Target, 2-C-methyl-D-erythritol 2,4-cyclodiphosphate synthase: MRIGHGFDVHKFGGEGPLVIGGVRIPYTQGLLAHSDGDVVLHAVTDALLGAAALGDIGKLFPDTDPAFKGADSRGLLREAWRRINDKGYQLGNLDVTIIAQAPKMAPHIPQMRVNLAEDLQCHMDDVNVKATTTEQLGFTGRGEGIACEAVALLVKKETGEIVAW

Starting minibinder, 83 residues: RDPFANPALAREFERYVNILGRRMAAGERISRRAFVREVRRIMRKYGFHLSRRQGERAFDYARDAGFNYKLVREYVRNFIRHQ

Predicted starting complex, target first:
Amino acid sequence: MRIGHGFDVHKFGGEGPLVIGGVRIPYTQGLLAHSDGDVVLHAVTDALLGAAALGDIGKLFPDTDPAFKGADSRGLLREAWRRINDKGYQLGNLDVTIIAQAPKMAPHIPQMRVNLAEDLQCHMDDVNVKATTTEQLGFTGRGEGIACEAVALLVKKETGEIVAW
Amino acid sequence: RDPFANPALAREFERYVNILGRRMAAGERISRRAFVREVRRIMRKYGFHLSRRQGERAFDYARDAGFNYKLVREYVRNFIRHQ
Repeated sequence: MRIGHGFDVHKFGGEGPLVIGGVRIPYTQGLLAHSDGDVVLHAVTDALLGAAALGDIGKLFPDTDPAFKGADSRGLLREAWRRINDKGYQLGNLDVTIIAQAPKMAPHIPQMRVNLAEDLQCHMDDVNVKATTTEQLGFTGRGEGIACEAVALLVKKETGEIVAW
Repeated sequence: RDPFANPALAREFERYVNILGRRMAAGERISRRAFVREVRRIMRKYGFHLSRRQGERAFDYARDAGFNYKLVREYVRNFIRHQ
């Protein structure tokens, strides 16, 4: 079994859309990023890559490449996941914490879980998403940005043929 | 396999879930046992197996989502593919 941890933070800015966990959420601002700014999918991707010892999202998908500007974070997650599966791993479980004062995440969490389970091709009980504020403390409490943490467990797939002697 | 690729299954399932959503919105408590029985019956009618345990899990998610058809469809699809 292998564990990985991901952490991502983006500053609020621009007019949006705000995309979190693959969900467009009504809000007055978006997040400043080269991609769609999806802190959840970025943190999840980093956790999975970390568990597989494949580096991080920036190594695999450099933001200096114009082809990734505004890129779909779900597509990047799926490509990272394909490479992890090719190394012989499958998901044990995934746990995600969104840290935001606003907007409220709770109404959107069910769809985020569906999106993650679809992208990781796993049972919904293997994926959890939760949100918390910081009680108006710090940059998240002041509404300056959104942070996300993800923890992933990878397990080995069963391998195919047994060579007979 | 995607059970909801069959239009007849999708219509029958949507009709049932929408009835439950309206009943819940009217303040009615929705029976877990009745939901599990009916969803499993619909799936079996069109050649899909959903275990009793997975039907119960689907109920918990569906109730928390207010029996929103699009979410409930995704829950049941996931559970059939991964049980």

The site on the target comprised Pro110, Gln111, Arg113, Val114, Ala117, Met124 and Asp125 in helices, and Gln121, Cys122 and His123 in a loop. The binder faced it with Arg57 and Tyr61 from helix 3, and Leu71, Glu74, Tyr75, Asn78, Phe79 and His82 from helix 4.

Each variant was made from, and compared with, the best design so far, called the template. All structures and binding effects were computed, not measured.

## Variant 1: Tyr75Lys

On this prediction, Tyr75Lys would make binding much weaker. In helix 4, the tyrosine had rested against the target's Val114 and Met124, and with lysine no reliable complex emerged. A flexible, charged side chain was probably a poor substitute for a ring on this nonpolar patch.

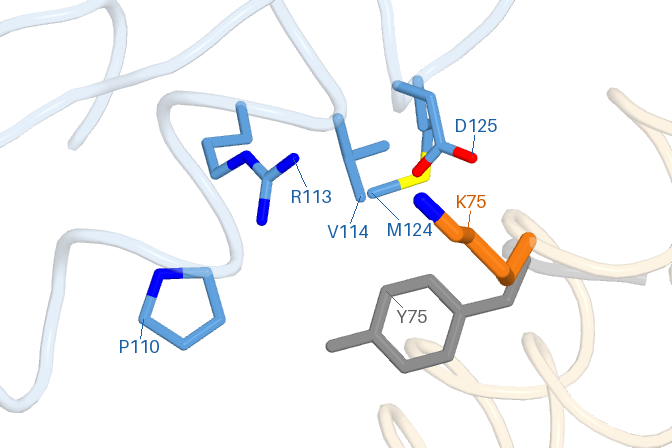
Tyr75Lys laid onto the template's pose, with the old side chain gray, the new one orange, and target Pro110, Arg113, Val114, Met124 and Asp125 blue. Only one of the repeated predictions is pictured each time, with dashes for its possible hydrogen bonds; the text goes by what most predictions agree on, which may be fewer bonds.

## Variant 2: Arg57His

With Arg57His included, the binder was expected to fall far short of the template. Arg57, in helix 3, had formed a salt bridge with the target's Asp125, and the variant could not be placed with confidence. Histidine, shorter and mostly neutral, presumably could not sustain that pairing.

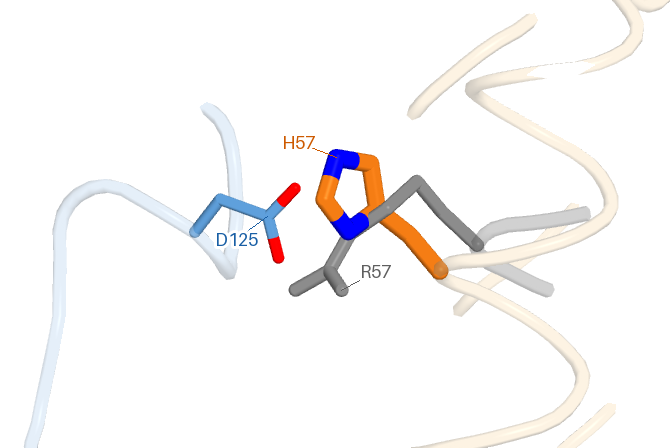
Arg57His beside target Asp125.

## Variant 3: Leu71Phe

Leu71Phe was evaluated next and gave a much looser predicted binder. The helix 4 leucine had lain against the target's Pro110 and Gln111, whereas phenylalanine left the binding mode uncertain. Both residues are hydrophobic, which suggested a problem of size or shape.

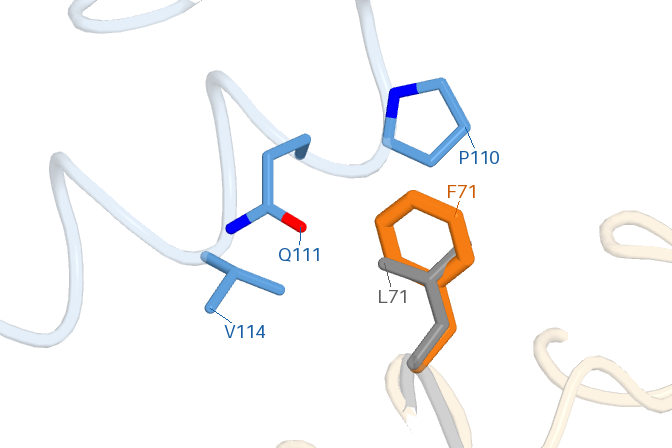
Leu71Phe laid onto the template's pose, with target Pro110, Gln111 and Val114.

## Variant 4: Tyr75Ala

The predicted effect of Tyr75Ala on binding was a large decrease. No convincing complex was found once the ring covering the target's Val114 and Met124 was gone. Since alanine adds no charge, loss of the tyrosine itself seemed the cause shared with the lysine variant.

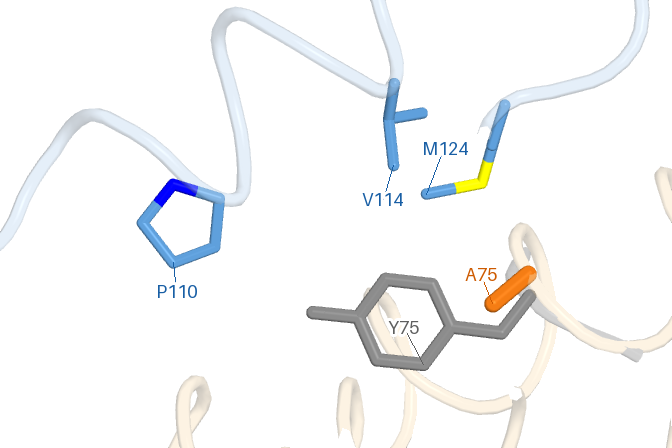
Tyr75Ala with target Pro110, Val114 and Met124.

## Variant 5: Glu74Ala

As modelled, Glu74Ala would make binding much stronger. This helix 4 position touched the target's Val114 before and after, so the contacts alone did not explain the gain. Alanine may have avoided the cost of holding a carboxylate against a nonpolar side chain, and it also favors helices. The variant became the template.

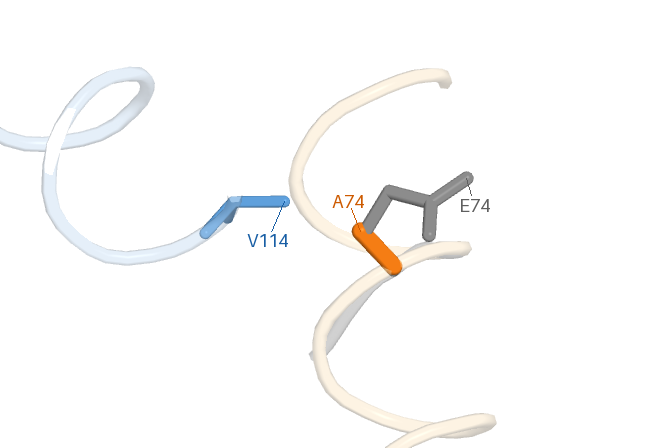
Glu74Ala beside target Val114.

## Variant 6: Tyr61Leu

Carrying Tyr61Leu, the binder was predicted to underperform the template. The helix 3 tyrosine had hydrogen-bonded to the target's Arg113 and Asp125 while leaning on Arg113 and Met124. Leucine only grazed the latter pair, and binder Arg57 now sat near the like charge of Arg113. Lost packing, lost hydrogen bonds or repulsion could each have contributed.

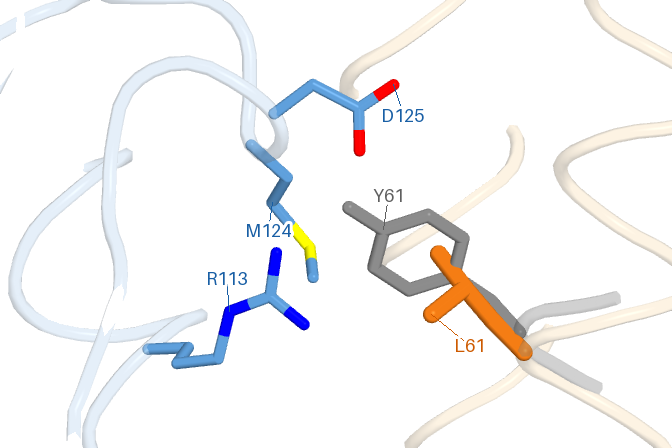
Tyr61Leu with target Arg113, Met124 and Asp125.

## Variant 7: Tyr61Phe

Tyr61Phe yielded a tighter computed binder than the template. Without its hydroxyl, the ring gave up the hydrogen bonds to the target's Arg113 and Asp125 and settled against Pro110 and Met124.

Elsewhere, binder Ala65 met target Pro110, binder Tyr75 traded its Val114 contact for a hydrogen bond to Asp125, and binder His82 gained a backbone hydrogen bond with His123. Binder Gln54 lost a hydrogen bond to His123, and Phe79 left Met124. The rearranged interface apparently outweighed these losses, and the change joined Glu74Ala in the template.

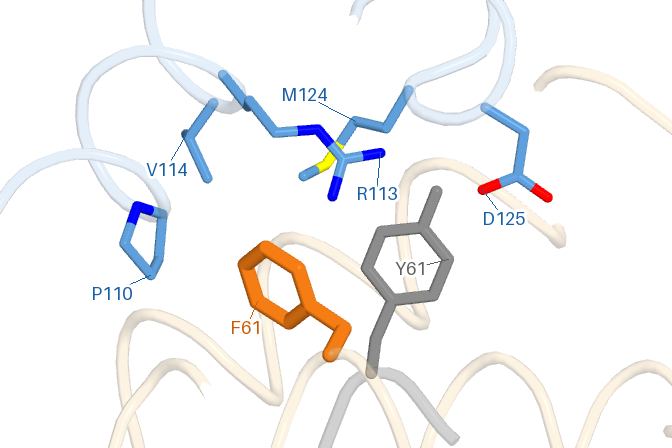
Tyr61Phe with target Pro110, Arg113, Val114, Met124 and Asp125.

## Variant 8: Ala74Thr

For Ala74Thr, computed binding decreased. Threonine touched the target's Val114 just as alanine had, leaving no explanation in the contacts. Its branched, polar side chain is less suited to a helix, and together with the glutamate result this suggested a preference for something small and nonpolar.

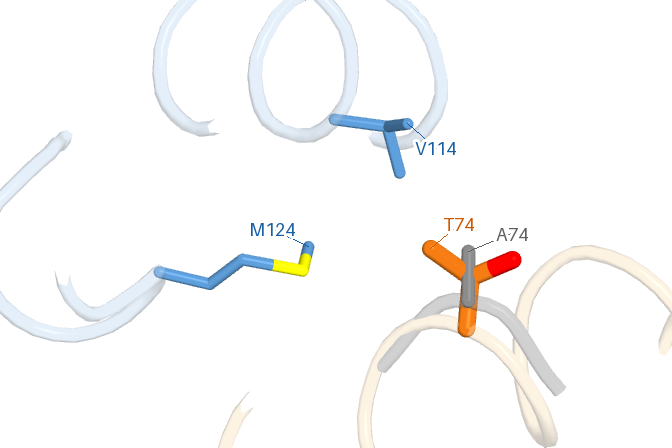
Ala74Thr with target Val114 and Met124.

## Variant 9: Tyr75Arg

By this calculation, Tyr75Arg would weaken binding. Arginine stayed against the target's Met124 and replaced the hydrogen bond to Asp125 with a salt bridge, while binder Arg77 paired with target Glu118. The new charge pairs apparently could not make up for the ring, consistent with the lysine and alanine variants.

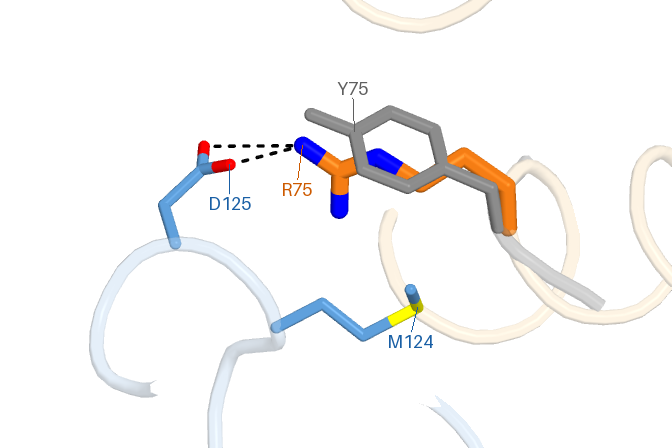
Tyr75Arg with target Met124 and Asp125.

## Variant 10: Arg57Tyr

With Arg57Tyr in place, the binder was expected to trail the template. The salt bridge to the target's Asp125 dwindled to a glancing contact, although binder Tyr75 now pressed against that aspartate. As with histidine, the likely cost was the missing long, positive side chain.

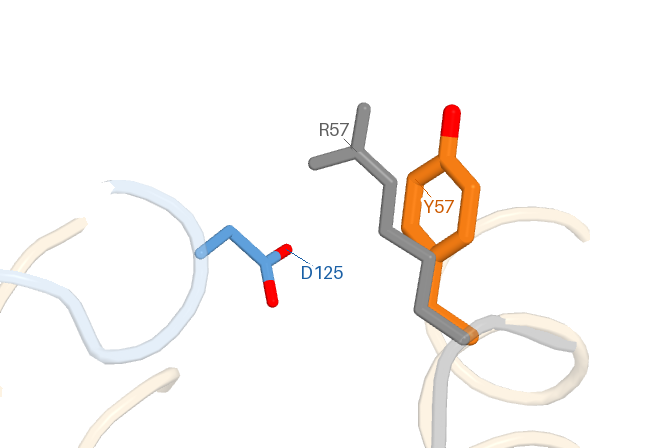
Arg57Tyr beside target Asp125.

## Variant 11: Phe79Ala

Evaluation of Phe79Ala gave a tighter predicted binder. In the template, this helix 4 ring had lain against the target's Asp125, whereas alanine only brushed His123. No new contact explained the gain, but removing a bulky hydrophobic group may have left the aspartate freer to meet water and polar partners. The change was carried forward.

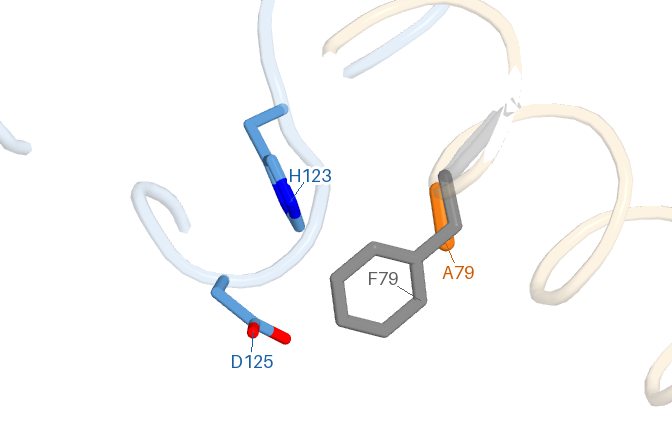
Phe79Ala with target His123 and Asp125.

## Variant 12: Asp64Glu

The modelled effect of Asp64Glu on binding was essentially none. The helix 3 aspartate had skimmed the target's Pro110, and glutamate reached Pro110 and Arg113 just as faintly, without forming a salt bridge. The template kept Asp64.

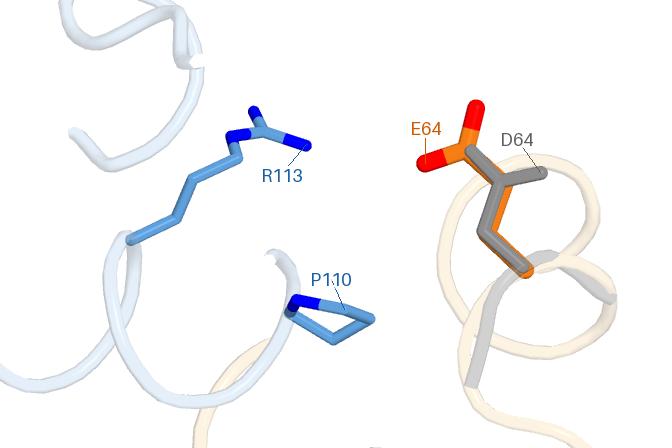
Asp64Glu with target Pro110 and Arg113.

## Variant 13: Phe61Asn

On this prediction, Phe61Asn would weaken binding greatly. Asparagine restored hydrogen bonds to the target's Arg113 and Asp125 but gave up the packing against Pro110 and Met124, and binder Tyr75 lost its bond to Asp125. New contacts from binder Gln54, Arg77 and His82 to target His123, Glu118 and Gln121, respectively, did not compensate. Across the residues tried at position 61, an aromatic ring appeared to matter more than hydrogen bonding.

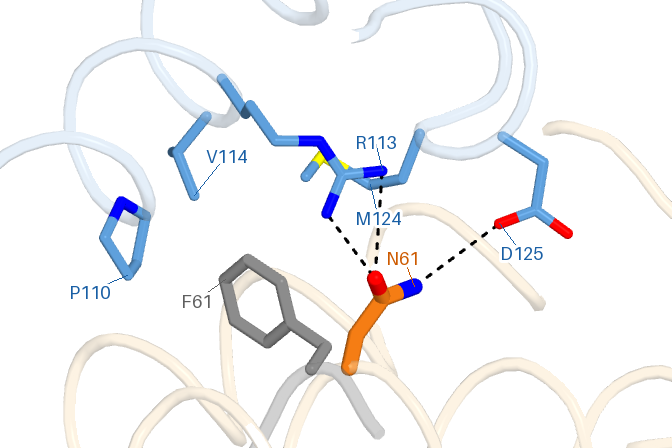
Phe61Asn with target Pro110, Arg113, Val114, Met124 and Asp125.

## Variant 14: Met24Phe

With Met24Phe included, the binder was predicted to track the template closely. Neither side chain at this helix 1 position made lasting contact with the target, which probably explained the indifference. The change was not kept.

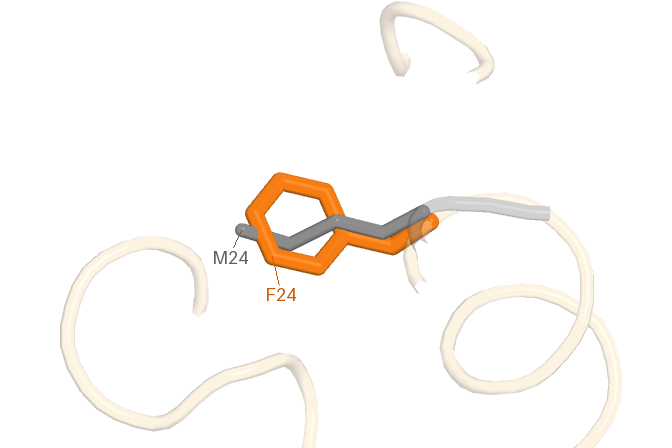
Met24Phe, with no target residue near enough to draw.

## Variant 15: Ala10Thr

Ala10Thr produced a binder computed to be about as tight as the template. Also in helix 1, this position engaged the target steadily with neither alanine nor threonine. The template stayed as it was.

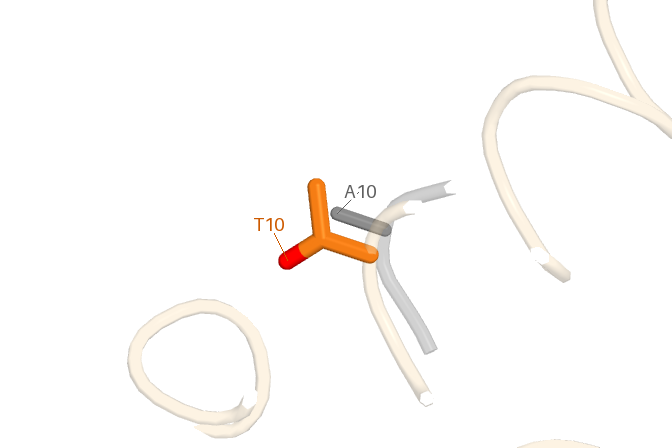
Ala10Thr, with no target residue close enough to show.

## Variant 16: Asn78Tyr

For Asn78Tyr, predicted binding showed a large decrease. The helix 4 asparagine had hydrogen-bonded to the target backbone at Cys122 and Met124 while nestling against His123 and Met124. Tyrosine retained only the packing on Met124, and new contacts from binder Gln54 and Tyr75 to target His123 did not offset the loss. The compact amide probably fitted the backbone in a way the long ring could not.

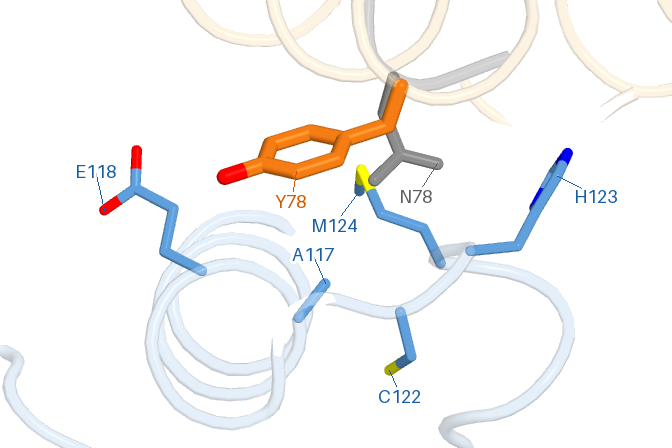
Asn78Tyr with target Ala117, Glu118, Cys122, His123 and Met124.

## Final template

The best design carried Glu74Ala + Tyr61Phe + Phe79Ala and was predicted to bind far better than the start, through a confidently modelled interface.

Final sequence: RDPFANPALAREFERYVNILGRRMAAGERISRRAFVREVRRIMRKYGFHLSRRQGERAFDFARDAGFNYKLVRAYVRNAIRHQ

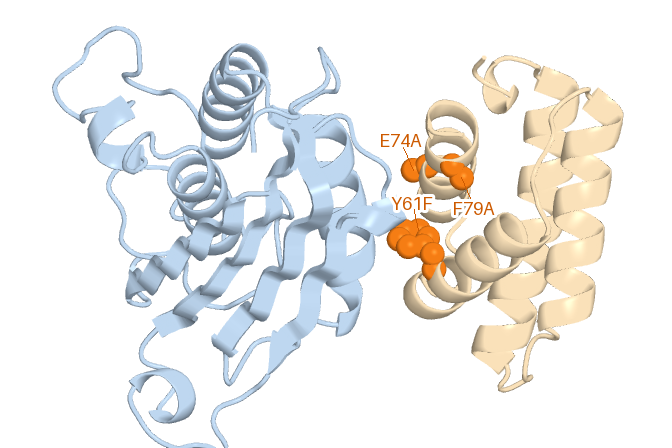
The whole final complex, with the target pale blue, the binder pale orange, and side chains that differ from the start as orange spheres.

## What this target wants

The predictions favored aromatic packing around the target's Met124, supplied by binder Phe61, which also covered Pro110, and Tyr75, which also hydrogen-bonded to Asp125. They favored two polar anchors on the binder as well: a long, positive Arg57 for target Asp125, and the small amide of Asn78 for the backbone of Cys122 and Met124.

Leucine was preferred to phenylalanine at binder position 71, against Pro110 and Gln111, and alanine did best of the residues tried at 74 and 79. Binder Ala65 and His82 completed the interface but were never varied, while the changes at 10, 24 and 64 made little difference.

The predictions argued against trading the rings at 61 and 75 for smaller or charged residues, even where new polar contacts formed. They also disfavored removing the charge at 57, placing glutamate or threonine at 74, and putting bulky rings at 71, 78 or 79.